Q: How does a small protein hold on to a site that pairs an exposed strand edge, with backbone groups to hydrogen-bond, and a helix bearing both greasy and charged side chains? The target is an RsiV family protein from Dialister invisus, and the design is a 77-residue minibinder.

The target sequence: IELRVFFNEEMDRAAERYLQALNKESSHRLSGWMDWQAGAVKPYVSVVLLETMTYEGGAHPLNYVKGITLNAAGKVVTLADLKAAMPSLSVEALRDAAARECTARHISTEEAEKITEFPKEFYIGNDGHLYFIFQQYDIAPYSEGWIMADMGLFPF

The starting binder: MIVKVSLEDLRNNPEDPELFRKLFKLLRESLDKAVEDMLEKEKWGEVVKQSLRVYVKDGIVYIILDIPEEVIEEFLQ

The predicted pose of the binder on its target:
């Protein structure tokens, strides 16, 4: 299944990042976690991987979010598949959704309003909504971490 | 499952980094099983959460896996 290829590479890279960090003098304060959630919303299974690492107090946490969605056949759902299923999906709708999230979190909407393309990562939540994931620093300061843009209920 | 490795041993003993890598692969295998099970058994409406944490305290590296016991048992065989 395509999921195995993706997460195997991610786990290998993560393991090596931690081993490299653990060889440094500052590693005595290293803390990190890798969480994932898999949700089954017919006919999709959507996985969100969350990775955080911190060390040496005072530094901002480093965050990474990856989303992958599989259809009932176990094949990866692409952005093209999303656009075919949800014709209302547009960069304008994405800008609006991102700006709404920024407003709700008391973050400036200036960078969200400049969005011109879909981010790489997305997932379908347990509420049936499609979410696009903006990584740390994409449209907000590092201190705000990642931002998820709620595109509304996905057509099934 | 909790695994403890001294930081000094991890840096000097080649078997310890290999165990570390195996724990990340175990996390991967556990996720694969959960997703395959969801698709195969049509577990619509279900949610599965799993995690791996790494932290260092007093020169000891702690690795904590929150995954199903059956996956752990297969690994320990």
């Amino acid at each position: 299944i395509e999921l195995r290829v993706f997460f195997n590479e991610e786990m290998d890279r993560a393991a090596e990042r931690y081993l490299q960090a653990l060889n440094k003098e500052s590693s005595h304060r290293l803390s990190g976690w890798m969480d994932w959630q898999a949700g089954a919303v017919k006919p999709y299974v959507s996985v969100v991987l969350l990775e955080t690492m911190t060390y040496e107090g005072g530094a901002h946490p480093l965050n990474y979010v990856k989303g992958i969605t599989l259809n009932a056949a176990g094949k990866v759902v692409t952005l093209a598949d999303l656009k075919a299923a949800m014709p209302s999906l547009s960069v304008e709708a994405l800008r609006d959704a991102a700006a709404r999230e920024c407003t709700a979190r008391h973050i400036s909407t200036e960078e969200a309003e400049k969005i011109t393309e879909f981010p790489k990562e997305f997932y379908i939540g347990n509420d049936g909504h499609l979410y696009f994931i903006f990584q740390q620093y994409d449209i907000a300061p590092y201190s705000e971490g990642w931002i998820m843009a709620d595109m509304g209920l996905f057509p099934f | 499952m909790i695994v403890k490795v001294s930081l000094e041993d991890l840096r000097n003993n080649p078997e310890d980094p290999e165990l570390f890598r195996k724990l990340f692969k175990l996390l991967r295998e556990s996720l694969d099983k959960a997703v395959e099970d969801m698709l195969e058994k049509e577990k619509w409406g279900e949610v599965v959460k799993q995690s791996l944490r790494v932290y260092v305290k007093d020169g000891i590296v702690y690795i904590i896996l929150d995954i199903p016991e059956e996956v752990i048992e297969e690994f320990l065989q």

A: It lays its second strand along that edge and its second helix against the target's helix and sheet. All structures and binding outcomes here are computed, not measured.

Q: The opening round edits the binder with p.Arg11Ala + p.Leu27Phe. What happens?

A: The modelled interface improves, and both edits enter the running best. In the binder's first helix, Ala11 gives up arginine's hydrogen bonds to target Leu22, Lys24 and Ser27. In the second, Phe27 meets target Met11, Met34 and Trp36, as leucine does. The ring may fill that hydrophobic patch more fully, though neither edit is tested alone.

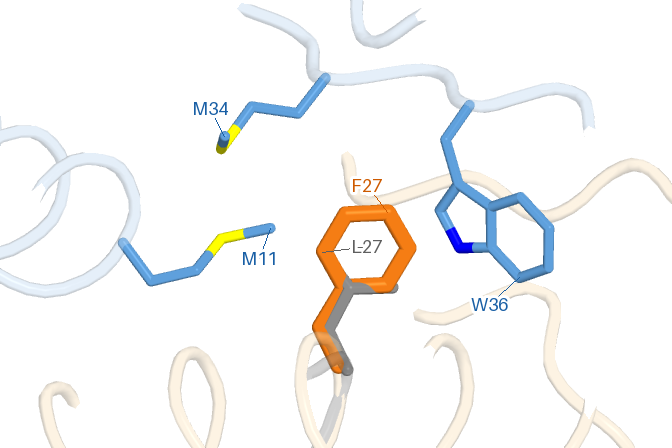
Binder p.Leu27Phe beside target Met11, Met34 and Trp36, with the old side chain gray, the new one orange and target residues blue. These views use one predicted model apiece and draw its polar contacts as dashes; only those that persist from model to model count as bonds in the text.

Q: What about p.Ser30Glu + p.Met38Glu + p.Ser51Arg?

A: This scores far below the running best, and the binder cannot be placed reliably. Beforehand, binder Ser30 grazes target Trp36, Ser51 touches target Asp35, and Met38 covers target Ala38, Gly39, Ala40 and Val45. Putting a carboxylate on that last, nonpolar patch is plausibly costly.

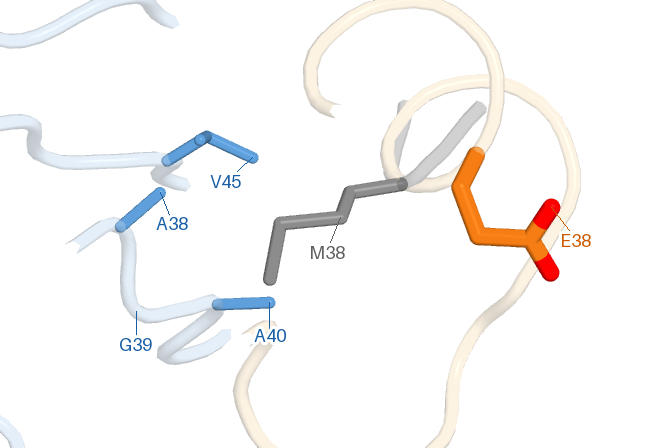
Binder p.Met38Glu, laid onto the earlier design's pose, with target Ala38, Gly39, Ala40 and Val45.

Q: And p.Leu10Ala + p.Val54Ile?

A: The pair is predicted to destabilize the complex. Binder Ile54 keeps valine's contact with target Tyr18 and its backbone bond to target Gly32. Shortening binder Leu10 trades a light touch on target Leu19 and Leu22 for one on Asn23. Lost hydrophobic cover may matter, but the contacts explain little.

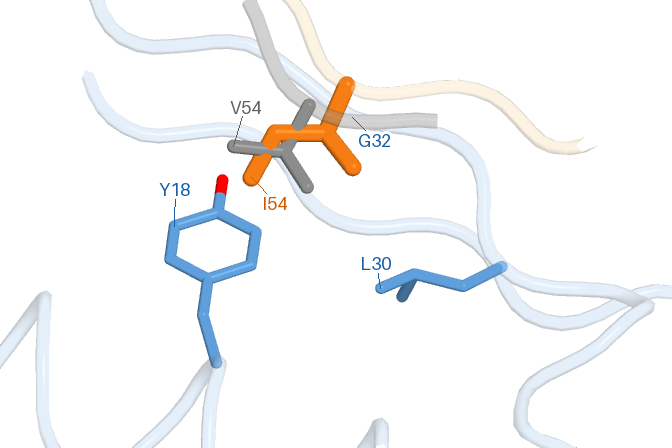
Binder p.Val54Ile with target Tyr18, Leu30 and Gly32.

Q: How does p.Trp44Tyr + p.Leu52Trp fare?

A: The modelled interface deteriorates sharply. In a binder loop, Tyr44 lies where tryptophan does, along target Ala40 to Pro43. On the binder strand, Trp52 keeps the backbone bond to target Met34 and adds packing there. The smaller loop ring may cover less, or the bulkier strand residue may crowd its neighbours.

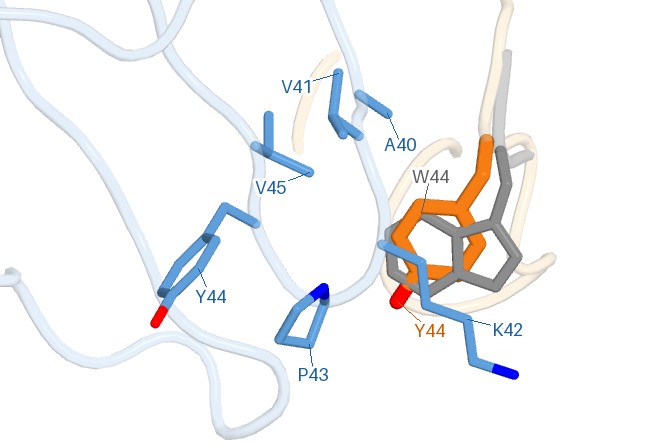
Binder p.Trp44Tyr with the target stretch from Ala40 to Val45.

Q: What comes of p.Lys49Glu + p.Leu52Ile?

A: It is expected to be a weaker binder. Binder Lys49 rests on target Gln37, whereas Glu49 brings a negative charge near target Asp35. Repulsion is a likely cost, which the added packing of binder Ile52 on target Met34 does not appear to offset.

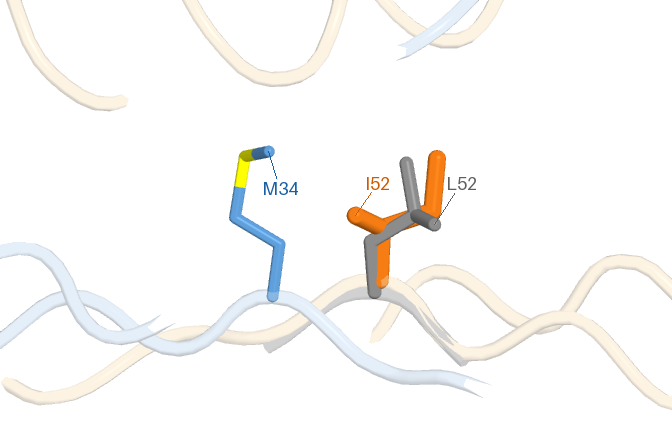
Binder p.Leu52Ile with target Met34.

Q: And p.Leu31Val + p.Leu39Met, in the second helix?

A: That round scores below the running best. Binder Val31 still meets target Phe7 and Trp36, and binder Met39 still meets target Val45 and Ala72. Nearby, binder Met38 loses target Val45. A shorter side chain and a more flexible one may fit less snugly despite keeping their partners.

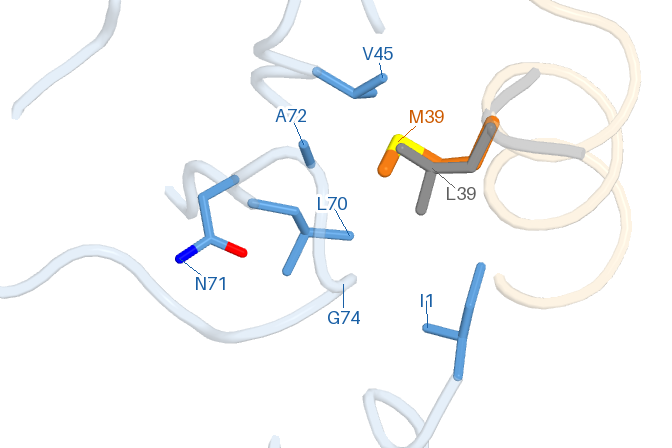
Binder p.Leu39Met with target residues including Val45, Leu70 and Ala72.

Q: What does p.Asp32Ile + p.Val47Ile + p.Lys49Thr do?

A: Predicted binding is essentially unchanged, so the running best stays. Binder position 32 keeps touching target Arg4, position 47 keeps target Gln37 and Asn126, and Thr49 only brushes target Trp36 and Gln37. These positions seem tolerant of such swaps, although opposing effects could cancel.

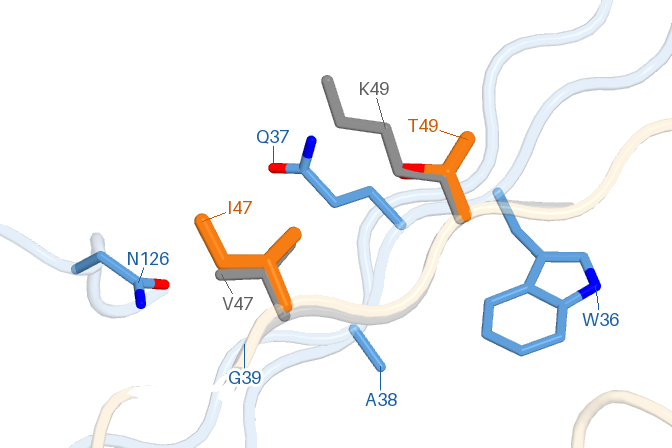
Binder p.Val47Ile + p.Lys49Thr with target Trp36 to Gly39 and Asn126.

Q: What about p.Leu7Arg + p.Val61Ile?

A: Together they are predicted to destabilize the complex. Binder Leu7 sits against target Leu22 and His28; arginine instead hydrogen-bonds to the backbone of target Leu22 and Lys24. In the binder's third strand, Ile61 reaches target Leu19 as well as Leu22. Hydrogen bonds that compete with water may be poor payment for leucine's packing.

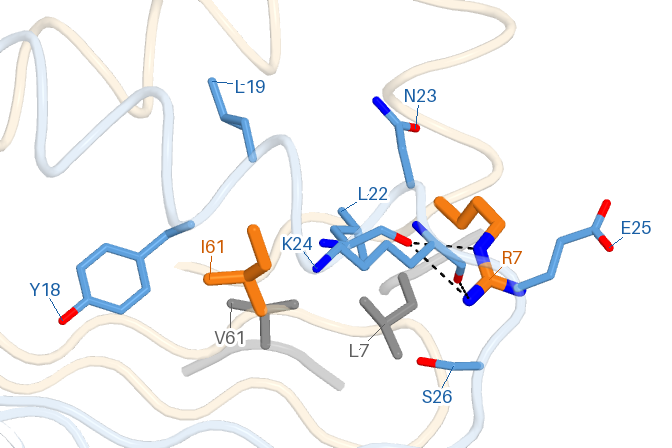
Binder p.Leu7Arg + p.Val61Ile with target residues including Leu19, Leu22 and Lys24.

Q: How does p.Met38Leu + p.Gln50Gly turn out?

A: It scores above the running best, and both edits are carried forward. Binder Leu38 covers target Ala38, Ala40 and Val45 with a less flexible side chain than methionine. Binder Gly50 loses glutamine's side-chain contacts with target Trp36 but keeps the backbone bond. Perhaps this frees room around the target's ring, though either edit could supply the gain.

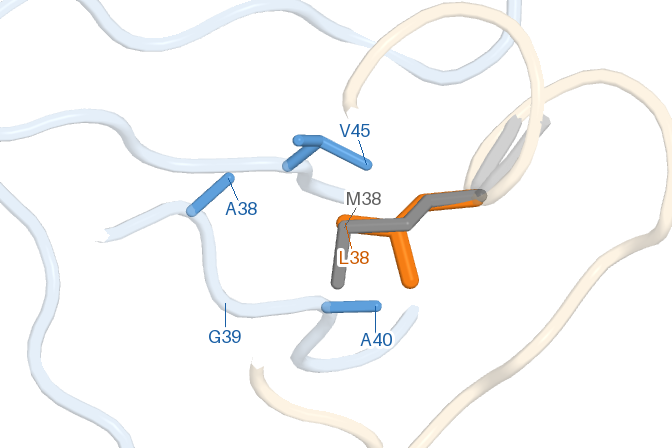
Binder p.Met38Leu with target Ala38, Gly39, Ala40 and Val45.

Q: And p.Lys43Phe + p.Val48Ile + p.Leu52Phe?

A: The modelled interface deteriorates. None of the new side chains finds a new partner: binder Phe43 hardly reaches target Ala40, Ile48 keeps target Trp36 and Ala38, and Phe52 keeps the backbone bond to target Met34. Binder Phe20 loses target Leu22 and other helix contacts shift, suggesting that the added bulk disturbs the helix's seating.

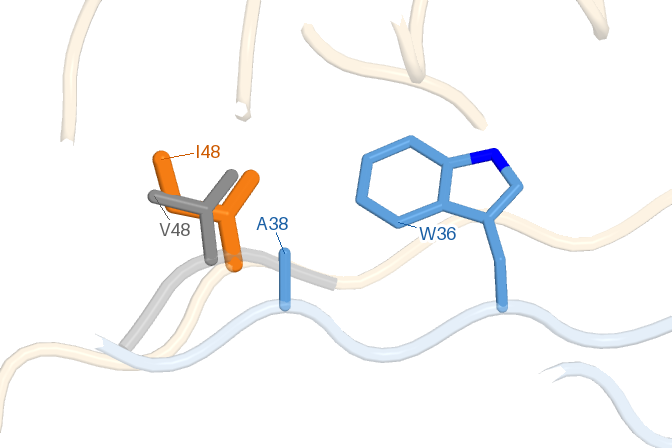
Binder p.Val48Ile with target Trp36 and Ala38.

Q: What happens with p.Leu39Phe + p.Gly50Asn?

A: A much weaker binder is expected, with no trustworthy bound arrangement. In the running best, Leu39 fits against target Val45 and Ala72, and Gly50 pairs with the backbone of target Trp36. Either enlargement could cause crowding, but there are no reliable new contacts to check.

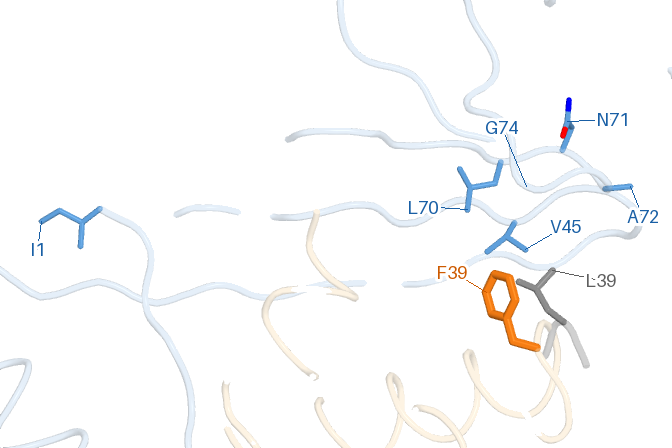
Binder p.Leu39Phe with target residues including Val45, Leu70 and Ala72.

Q: What about p.Arg21Tyr + p.Gly50Gln?

A: This scores below the running best. Binder Tyr21 lies against target Ala15, Glu16 and Leu19 but forfeits arginine's salt bridge to that glutamate. Restored binder Gln50 leans on target Trp36, while binder Ser30 loses its hydrogen bond to the same residue. Both losses may contribute.

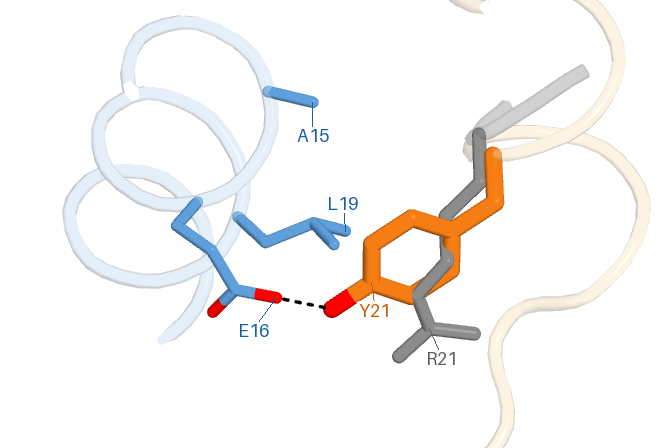
Binder p.Arg21Tyr with target Ala15, Glu16 and Leu19.

Q: And p.Phe27Gln + p.Asp32Glu + p.Leu38Met?

A: These are predicted to destabilize the complex. Binder Gln27 gains a hydrogen bond to the backbone of target Met34, but replaces a ring with a polar amide in a greasy patch, probably a poor exchange. Binder Glu32 still touches target Arg4, and the return of binder Met38, which adds target Gly39, may undo an earlier gain.

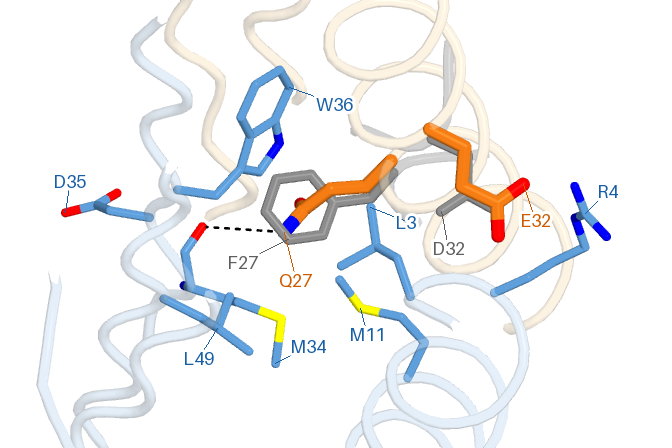
Binder p.Phe27Gln + p.Asp32Glu with target residues including Arg4, Met11, Met34 and Trp36.

Q: How does p.Phe27Tyr + p.Leu52Tyr compare?

A: It scores far below the running best. Binder Tyr27 hydrogen-bonds to the backbone of target Met34 but loses target Met11, and binder Tyr52 adds packing on Met34. Meanwhile binder Phe24 comes away from target Ala14 and Tyr18. As with glutamine, a polar group seems ill suited to position 27, though bulk at 52 may share the blame.

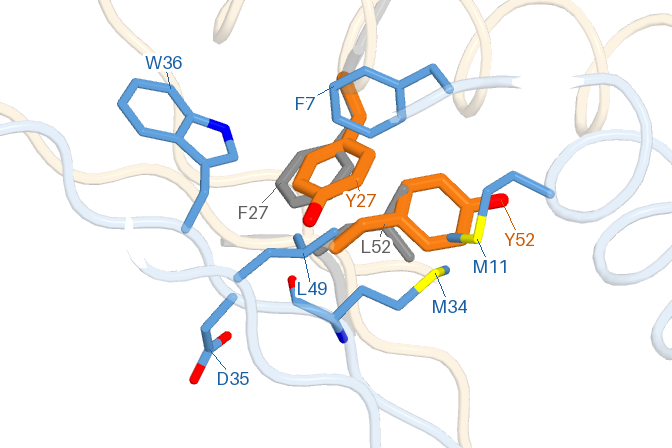
Binder p.Phe27Tyr + p.Leu52Tyr with target residues including Met11, Met34 and Trp36.

Q: What does p.Ala11Ile + p.Pro17Ile + p.Leu31Ile do?

A: The set is predicted to stabilize the complex and joins the running best. Binder Ile11 rests on target Asn23, which alanine scarcely reaches, and Ile17 takes over proline's contact with target Leu19. Binder Ile31 keeps target Phe7 and Trp36 but drops Leu3 and Val47, while binder Phe20 gains target Ala15. Better coverage of the target helix may explain it, but no edit is isolated.

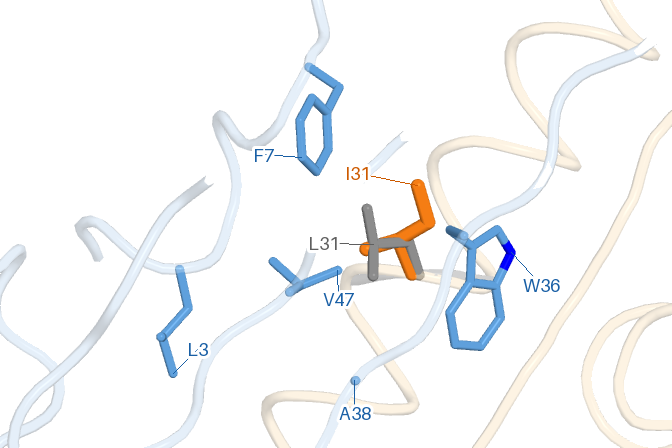
Binder p.Leu31Ile with target Leu3, Phe7, Trp36, Ala38 and Val47.

Q: And p.Phe24Trp + p.Ile31Leu?

A: The modelled interface deteriorates. Binder Trp24 gains packing and a hydrogen bond at target Met11 but loses target Tyr18, while binder Leu31 regains target Val47. Binder Phe27 also loses target Leu49, so the larger ring may be unsettling the hydrophobic cluster.

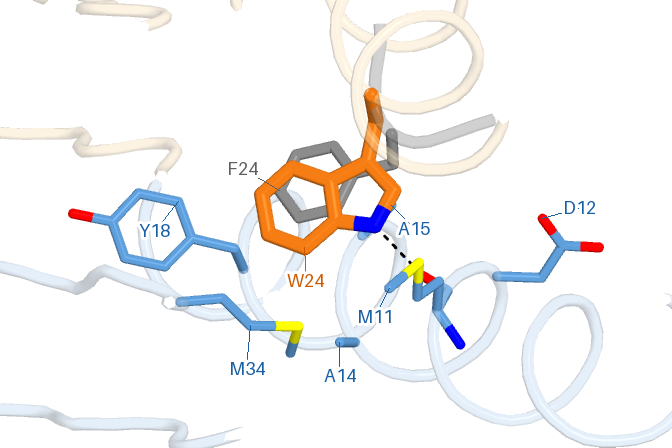
Binder p.Phe24Trp with target residues including Met11, Ala14, Ala15, Tyr18 and Met34.

Q: Which design is best overall?

A: The one carrying p.Arg11Ile + p.Pro17Ile + p.Leu27Phe + p.Leu31Ile + p.Met38Leu + p.Gln50Gly, which is expected to be a much stronger binder than the start and has a confidently modelled interface.

Its sequence: MIVKVSLEDLINNPEDIELFRKLFKLFRESIDKAVEDLLEKEKWGEVVKGSLRVYVKDGIVYIILDIPEEVIEEFLQ

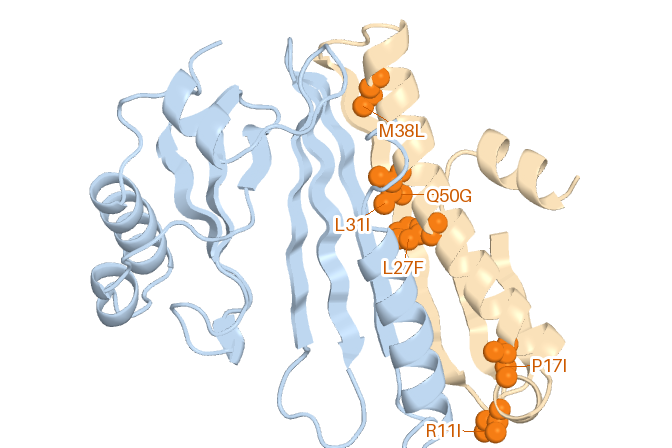
The whole final complex, with the target pale blue, the binder pale orange and side chains that differ from the start as orange spheres.

Q: So what does this target want from a binder?

A: The predictions favor a binder strand, from Gly45 to Val54, that pairs with the backbone of target Gly32 to Ala40, beside a closely fitted hydrophobic helix face. Binder Phe20 and Phe24 cover the target helix, Phe27 sits among target Met11, Met34 and Trp36, and aliphatic Ile31, Val35, Leu38 and Leu39 continue the binder's face. Around this core, they favor binder Leu7, Ile11, Ile17 and Trp44, with Arg21 opposite target Glu16 and Gly50 opposite target Trp36.

They disfavor designs with polar groups at binder position 27, negative charge at 38 or 49, or larger residues at 24, 39 or 50, and every round that replaces binder Leu52 scores lower. Because the edits come in groups, each preference is an inference, but an added hydrogen bond repeatedly fails to make up for disturbed hydrophobic packing in these models.